Researcher: The starting design is a 67-residue minibinder against YhbF from Bacillaceae, possibly a single domain of that protein.

Target sequence: MKEGKIWTVTRAKVKGIKADCETLHVLGAVTFKQDVQVQRVAVFGQASFHGIVIADQLDNKGVCFIKDTCEIQNVKNMGHLQLKAGRVINVESSGYLKVVQKLESECLTVNGALSGREIMAKEFHCCLSANSSIQKLIADKIIVERARGTFSLLKKKLKCERIVGKTLSLSYTEANEVEGDEVFIGPSCSIHTLRYTKNYTIDPVSTVQHIIKIGEDI

Starting binder: DEMTMEELVKKIKKLLKEGDPKNIKEIRKLLRKLAIQIGEESMDKNPDATKQFIKMYAKLQMKLFKQ

In silico complex, binder last:
Amino acid sequence: MKEGKIWTVTRAKVKGIKADCETLHVLGAVTFKQDVQVQRVAVFGQASFHGIVIADQLDNKGVCFIKDTCEIQNVKNMGHLQLKAGRVINVESSGYLKVVQKLESECLTVNGALSGREIMAKEFHCCLSANSSIQKLIADKIIVERARGTFSLLKKKLKCERIVGKTLSLSYTEANEVEGDEVFIGPSCSIHTLRYTKNYTIDPVSTVQHIIKIGEDI
Amino acid sequence: DEMTMEELVKKIKKLLKEGDPKNIKEIRKLLRKLAIQIGEESMDKNPDATKQFIKMYAKLQMKLFKQ
């Protein structure tokens, strides 16, 4: 009885989704030409979504390209996921996540590699196990730390042009500009300009070239 | 002790051919490493340079799912 609400797709091009589809399983190399609105998307092969994607859950173990916007409640990525732009409330990525334009999130957790132009969140947590690169990272709380259980610690870093937030805890991070209210600079950081409103600390093995106190925004 | 993307693919293929359910956890671990390395390479190079590995990664995931 539940099988009628699950659509398993293995073929090359799909122009529309069945009206009663709740769950979309992608097992082959599939291109979706139209907008997709379902409860769940599970990708094991390669999915290319050319229209808007609206879902409660997207689980990617394979390869997934979302080439238009998306509005998704939860994303769990263990494979290769590329997003153009959109809003995803909760993101967990242990694979590779690429954000071509802008991702707006509430909670974004990365234990793999992330490449993005603009990322906005309430909470951002990166456990470095690979190199990551973000042009602009904006979040209320930002934590960048070393991944647990890996001893290949050399040379894995987060590179950003600009980091903006309220409470920042950065380690193994290279950034041009960092701005926050309370900023903890942990080990192995290289920052050109740090702007803060309340306080900061800097680990002895990190470098911050310019430190500027700015006005408080209550 | 990092394996190259080619070495990862070879080892995953070997383990998949064996068809032993006990290898599933190791295969998933290797696939995760492959996905990350493909992503890292695409950040440093032209994305087209890793396109073959992205397709291979998807095929290997499908083979694991079908077991």
């Amino acid at each position: 009885m539940k099988e009628g609400k699950i659509w398993t797709v293995t073929r090359a091009k799909v122009k529309g989704i069945k009206a009663d589809c709740e769950t979309l399983h992608v097992l082959g190399a599939v291109t979706f030409k139209q907008d997709v609105q379902v409860q769940r998307v599970a990708v094991f092969g390669q999915a290319s979504f050319h229209g808007i994607v609206i879902a409660d859950q997207l689980d990617n173990k394979g390869v997934c390209f979302i080439k238009d916007t998306c509005e998704i409640q939860n994303v769990k990525n263990m494979g290769h996921l590329q997003l153009k732009a959109g809003r995803v409330i909760n993101v967990e990525s242990s694979g590779y996540l690429k954000v071509v334009q802008k991702l707006e999130s509430e909670c974004l957790t990365v234990n793999g590699a992330l490449s993005g132009r603009e990322i906005m969140a309430k909470e951002f947590h990166c456990c470095l196990s690979a190199n990551s690169s973000i042009q602009k990272l904006i979040a209320d709380k930002i934590i960048v730390e070393r991944a647990r259980g890996t001893f290949s610690l050399l040379k894995k870093k987060l590179k950003c042009e600009r980091i903006v937030g309220k409470t920042l805890s950065l380690s193994y991070t290279e950034a041009n500009e960092v701005e926050g209210d309370e900023v903890f600079i942990g080990p192995s950081c290289s920052i050109h300009t740090l702007r803060y409103t309340k306080n900061y600390t800097i680990d002895p093995v990190s470098t911050v070239q310019h430190i500027i106190k700015i006005g408080e925004d209550i | 002790d990092e394996m190259t993307m080619e070495e990862l693919v070879k080892k995953i293929k070997k383990l998949l051919k064996e068809g032993d359910p006990k290898n599933i956890k190791e295969i998933r671990k290797l696939l995760r490493k492959l996905a990350i390395q493909i992503g890292e390479e695409s950040m440093d190079k032209n994305p087209d340079a890793t396109k073959q590995f992205i397709k291979m990664y998807a095929k290997l995931q499908m083979k694991l799912f079908k077991q």

How does it sit?

Modeller: Every structure and outcome here comes from computation, and none from measurement. The binder lays its second and third helices across the target's strands and glycine-rich loops. From helix 2, Arg32, Ala35, Ile36, Glu40 and Met43 make contact. From helix 3, Ile54, Tyr57, Gln61, Met62 and Phe65 cover a stretch running from the target's His80 and Val63 to its Phe44 and Leu27.

Researcher: The first step is I36V. The binder's Ile36 rests on the target's Gly95 and Gly112. Is the variant predicted to lose grip?

Modeller: No, its predicted grip tightens, and it becomes the parent sequence, the best so far and the base for further substitutions. Valine touches only Gly95. Glycines leave the target's backbone exposed, so a shorter nonpolar side chain may let the helix settle closer.

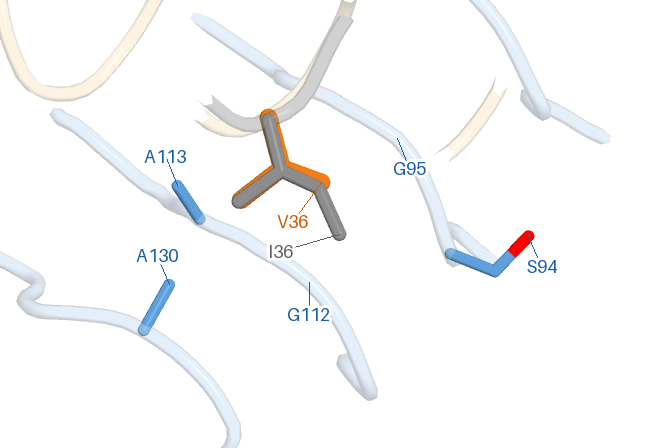
I36V, with the old side chain gray, the new one orange and target residues, including Gly95 and Gly112, blue. In every panel, a dashed line is a polar contact in that particular model; the description keeps to bonds found in a majority of the models.

Researcher: In D1E+E40Q+I54V, Asp1 hardly reaches the target, and Ile54 lies against its Val63 and His80. Glu40 touches the target's Ala130, hydrogen-bonds to Asn131 and forms a salt bridge with Lys156. Should I expect binding to change?

Modeller: Yes, predicted binding is much worse. Gln40 keeps Ala130 and the bond to Asn131's backbone but loses the salt bridge, while Val54 loses His80. The missing charge is a plausible cause, though the substitutions aren't separated here.

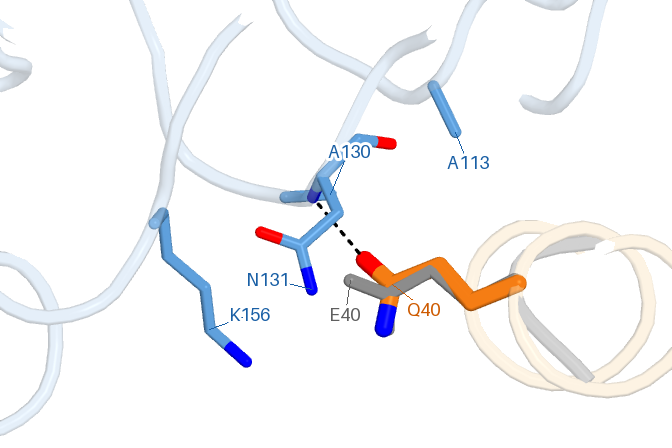
E40Q beside the target's Ala130, Asn131 and Lys156.

Researcher: Take D1Y+A35E+M62F. Besides the peripheral Asp1, this changes Ala35, against the target's Gly79, and Met62, against its Leu27, Phe44 and Gly45. Does modelled affinity rise or fall?

Modeller: It falls sharply, and no reliable binding arrangement emerges. Larger side chains could crowd either glycine, but I can't single one out.

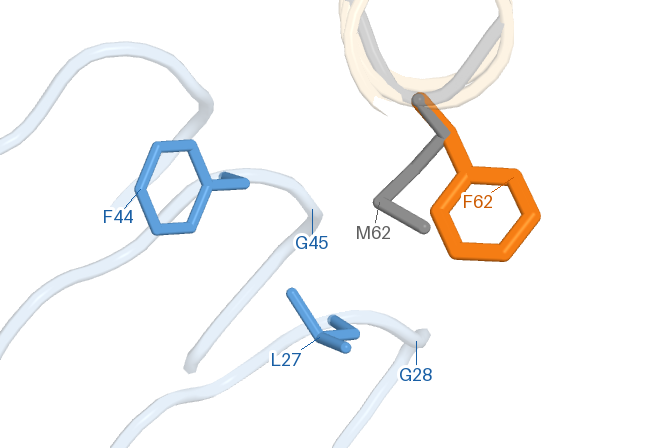
M62F, laid onto the earlier design's pose, with the target's Leu27, Gly28, Phe44 and Gly45.

Researcher: Would D1E+E40R+F65Y likely compromise the hold? Along with Asp1, it replaces Lys156's partner Glu40, and Phe65, which lies on the target's Leu27 and Phe44.

Modeller: Yes, the predicted hold is far weaker, and the binder's placement becomes uncertain. Arginine facing Lys156 would turn attraction into repulsion, though the other substitutions may contribute.

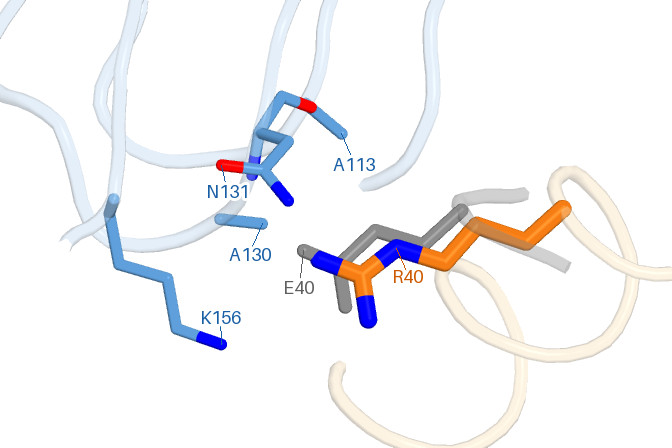
E40R near the target's Ala130, Asn131 and Lys156.

Researcher: With M62D alone, replacing the methionine on the target's Leu27, Phe44 and Gly45, would the modelled grip loosen?

Modeller: Yes, it loosens. Asp62 hydrogen-bonds to the backbone of the target's Gly28, and the binder's Arg32 gains a bond to Ser94, but the methionine's packing is gone. Those bonds probably can't pay for putting a charge on a greasy patch.

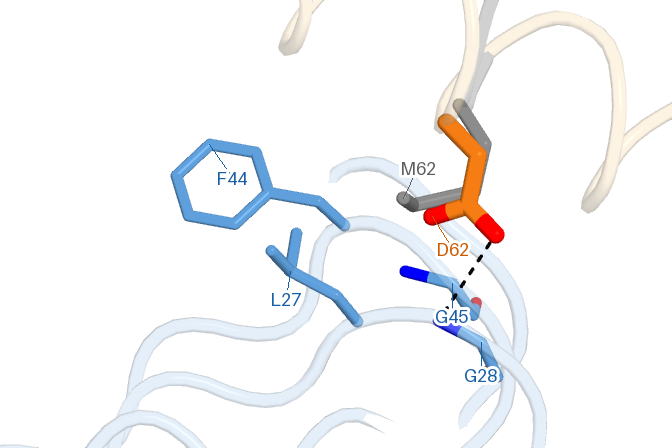
M62D with the target's Leu27, Gly28, Phe44 and Gly45.

Researcher: In M43F+I54L+A58M, Met43 touches the target's Ser115, Ile54 its Val63 and His80, and Ala58 just grazes the area around its Gly45. Should I expect binding to stay intact?

Modeller: No, it is predicted to be far worse. Met58 reaches Gly45 and Gln46, but Phe43 has no stable contact and Leu54 keeps only His80. The Glu40 salt bridge also goes, as does packing by the binder's Arg32 and Tyr57. The combined bulk may push the helices out of place.

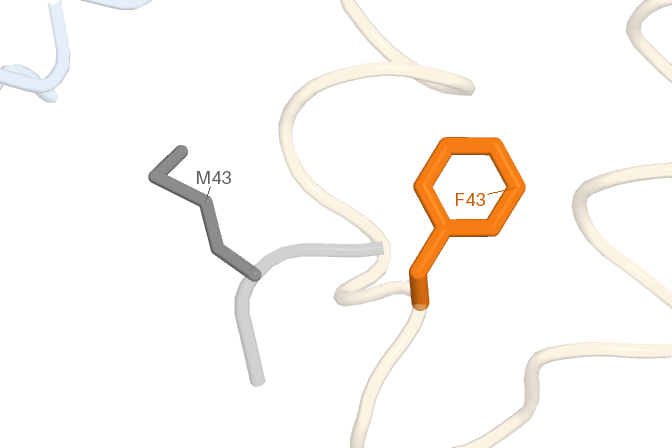
M43F, with the old binder laid onto the new pose and no target residue near enough to draw.

Researcher: E40Y changes only the glutamate that meets the target's Ala130, Asn131 and Lys156. Is that a predicted gain or loss in affinity?

Modeller: A large predicted loss. Tyrosine lies against Ala113 and Asn131 and keeps the backbone hydrogen bond, but forms no salt bridge. Aromatic packing seems a poor replacement for the acid.

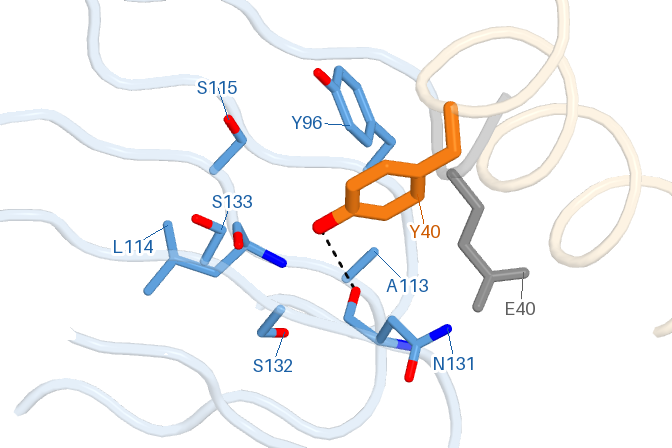
E40Y among the target's Ala113, Ser115 and Asn131.

Researcher: Would Y57N likely weaken the hold? Tyr57 hydrogen-bonds to the backbone of the target's Lys61 and covers its Gly62, Val63 and Gly79.

Modeller: Yes, the computed hold weakens. Asparagine keeps the hydrogen bond but loses the packing, and the binder shifts. Its Glu40 loses Lys156, its Met43 moves from Ser115 to Val63, and its Arg28 approaches the like-charged Lys61. Nonpolar contact at position 57 probably helps set the binder's alignment.

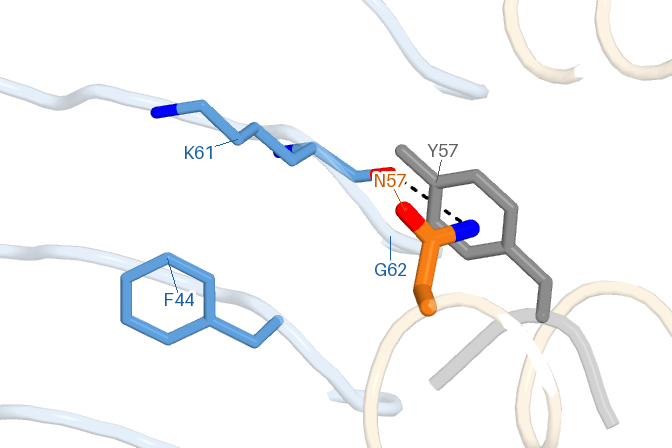
Y57N, with the old binder laid onto the new pose, near the target's Phe44, Lys61 and Gly62.

Researcher: F65A removes the ring that rests on the target's Leu27 and Phe44. Would the variant lose grip in the model?

Modeller: No, its predicted grip tightens, and this becomes the parent sequence. Alanine still touches Phe44 but gives up Leu27. The contacts don't explain the gain; perhaps the ring is too bulky for the helix end to lie comfortably.

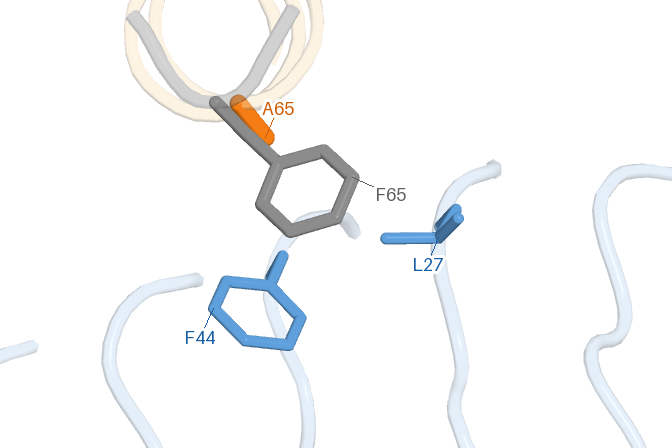
F65A beside the target's Leu27 and Phe44.

Researcher: D1A+E2S+E40R changes Asp1, which has no stable contact, Glu2, which grazes the target's Lys156, and Glu40, which pairs with that lysine. Should I expect a change?

Modeller: Yes, predicted binding is far poorer, with no dependable docking. Both arginine-bearing variants behave this way, which fits repulsion from Lys156, although neither isolates it.

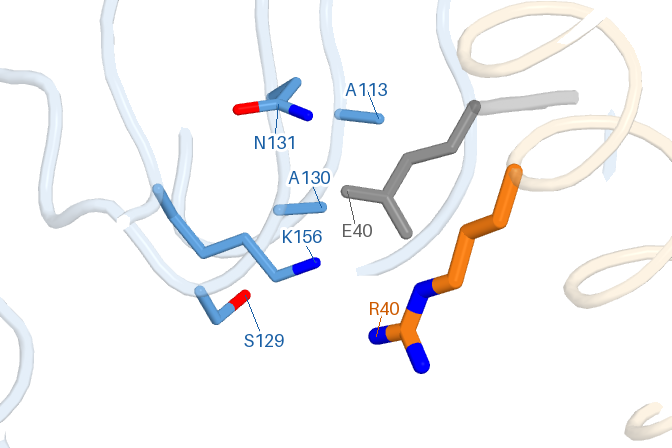
E40R with the target's Ala130, Asn131 and Lys156.

Researcher: Y57K replaces the tyrosine spanning the target's Lys61, Gly62, Val63 and Gly79. Which way does computed affinity move?

Modeller: Steeply down. Lysine hydrogen-bonds to Gly62's backbone but loses the ring's packing. The binder's Met43 picks up Ser133, while its Ala65 leaves Phe44. A positive charge probably suits neither the nonpolar Val63 nor the neighbouring Lys61.

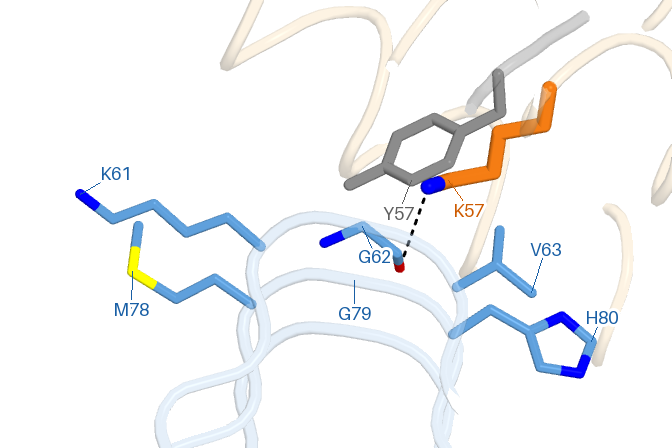
Y57K near the target's Lys61, Gly62, Val63 and Gly79.

Researcher: In R28E+R32K+Y57L, Arg28 has no lasting contact, Arg32 leans on the target's Ser94, and Tyr57 sits as before. Would this likely compromise the hold?

Modeller: Unlikely; the predicted hold tightens, and all three enter the parent sequence. Leu57 touches Val63, Lys32 lies on Met78 and Ser94, and Glu28 brushes Lys61. The binder's Ala58 and Gln61 gain packing on Gly45 and Phe44, respectively, while its Ser42 loses a hydrogen bond to Tyr96. Leucine preserves nonpolar contact, unlike asparagine or lysine, and Glu28 may complement Lys61, but the credit belongs to the set.

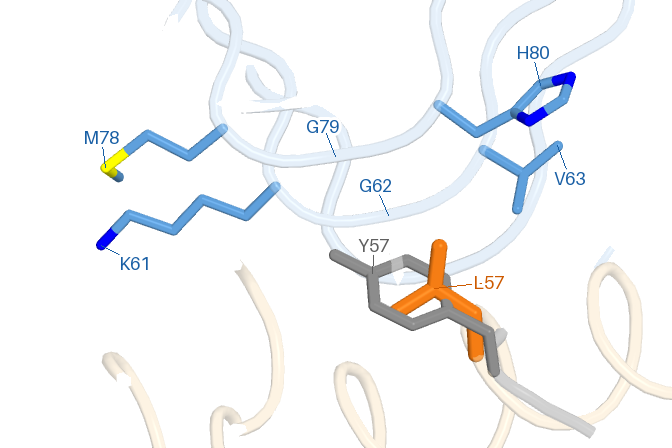
Y57L with the target's Lys61, Gly62, Val63 and Gly79.

Researcher: The binder's Ser42 now only skims the target's Tyr96. Would S42E loosen the predicted grip?

Modeller: No, the predicted grip stays about the same, so the parent sequence keeps serine. Glutamate adds a hydrogen bond to Tyr96 and a salt bridge with Lys98. The cost of shedding water may cancel their benefit.

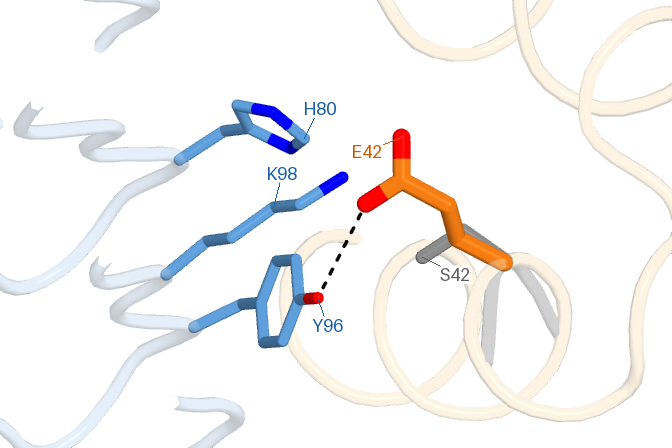
S42E beside the target's His80, Tyr96 and Lys98.

Researcher: Should I expect I54V alone to leave binding intact, given that Ile54 touches the target's Val63 and His80?

Modeller: Yes, predicted binding is essentially unchanged, and isoleucine stays. Valine keeps Val63 and drops His80, so that contact looks dispensable. This points toward E40Q in the earlier D1E+E40Q+I54V loss, though the parent sequence has changed since.

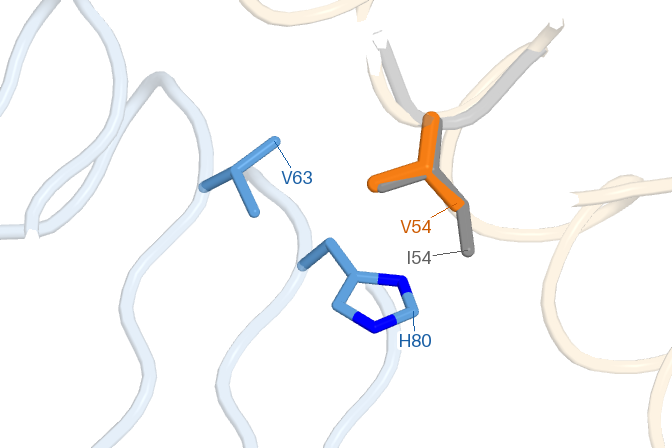
I54V against the target's Val63 and His80.

Researcher: Does E40F, again replacing the partner of the target's Asn131 and Lys156, gain or lose modelled affinity?

Modeller: It loses heavily, and the model finds no convincing placement. Phenylalanine's side chain offers neither charge nor hydrogen bonding, which this site appears to need.

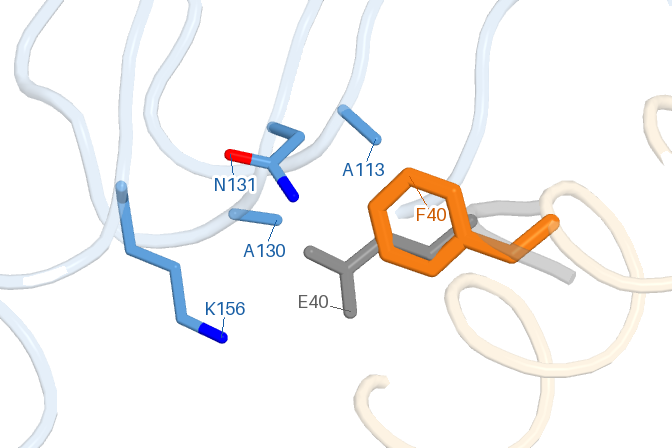
E40F near the target's Ala130, Asn131 and Lys156.

Researcher: Would V36S, replacing the valine on the target's Gly95, likely compromise the hold?

Modeller: Yes, the predicted hold is far weaker, with no trustworthy pose. Since valine improves on isoleucine, being smaller evidently helps only so far. Serine is probably too small or too polar to cover this spot.

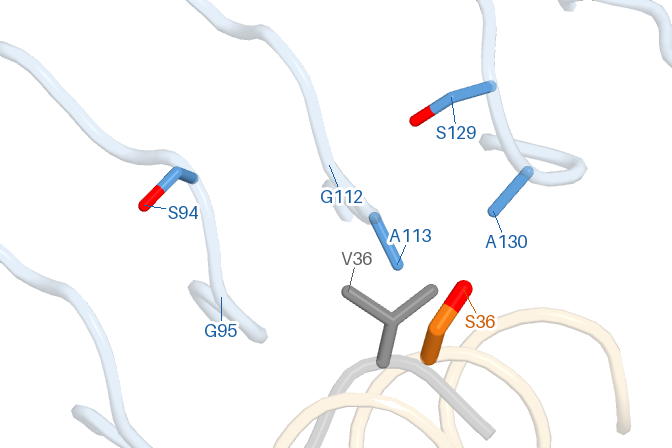
V36S with the target's Ser94, Gly95 and Gly112.

Researcher: Met43 now rests on the target's Ser115 and Ser132. Would M43E lose grip in the model?

Modeller: Yes, the predicted grip loosens, even though glutamate hydrogen-bonds to Tyr96 and Ser115 and pairs with Lys98. Methionine's packing seems to be worth more than these polar contacts.

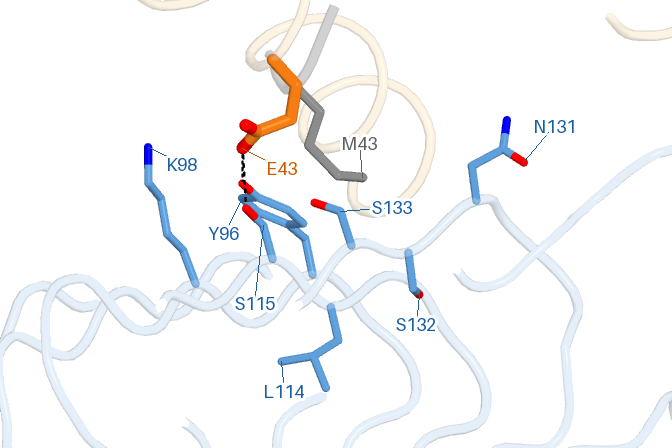
M43E among the target's Tyr96, Lys98, Ser115 and Ser132.

Researcher: In K33Q+T50V+M62V, Lys33 and Thr50 make no consistent contact, while Met62 covers the target's Leu27, Gly28 and Gly45. Should I expect binding to change?

Modeller: Yes, it is predicted to be much worse. None of the new residues holds a contact, and the binder's Ala58 loses Gly45, although its Glu2 gains a salt bridge with Lys156. Valine may be too short for methionine's patch, but the other substitutions could also matter.

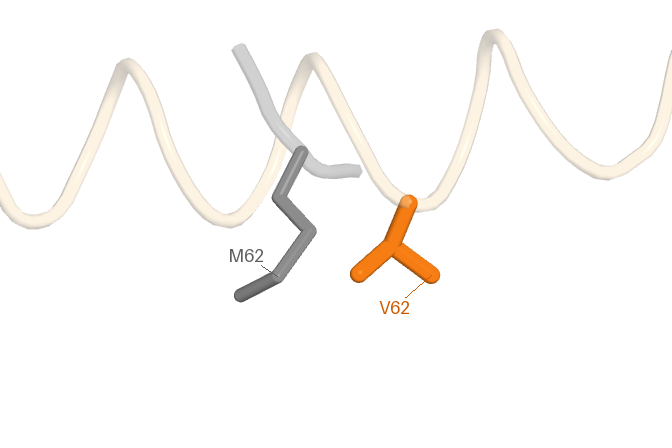
M62V, with the old binder laid onto the new pose and no target residue within drawing range.

Researcher: Which design comes out best overall?

Modeller: The one carrying R28E+R32K+I36V+Y57L+F65A. It is predicted to bind far better than the start, with a confidently modelled interface.

Final binder: DEMTMEELVKKIKKLLKEGDPKNIKEIEKLLKKLAVQIGEESMDKNPDATKQFIKMLAKLQMKLAKQ

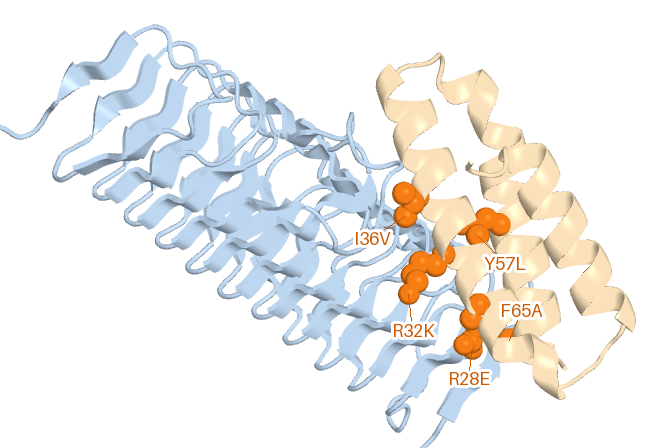
The final complex, with the target pale blue, the binder pale orange and side chains that differ from the start as orange spheres.

Researcher: What does this target want from a binder?

Modeller: On helix 2, the predictions favor glutamate at 40, pairing with the target's Lys156 and bonding to its Asn131 backbone; every variant lacking it fares far worse. They favor compact, nonpolar valine at 36 over the target's Gly95, and methionine at 43 against its serines.

On helix 3, they favor nonpolar residues at 54 and 57 on the target's Val63, a long, flexible methionine at 62 over its Leu27 and Gly45, and alanine at 65 beside its Phe44. Leu57 is supported only together with Glu28 and Lys32. Alanines at 35 and 58 seem worth keeping, though their replacements appear only in combinations.

The predictions argue against aromatic or positive residues at 40, serine at 36, asparagine or lysine at 57, and acids at 43 or 62. Apart from the Glu40 pairing, close nonpolar fit appears to matter most, and new hydrogen bonds or salt bridges do not make up for losing it.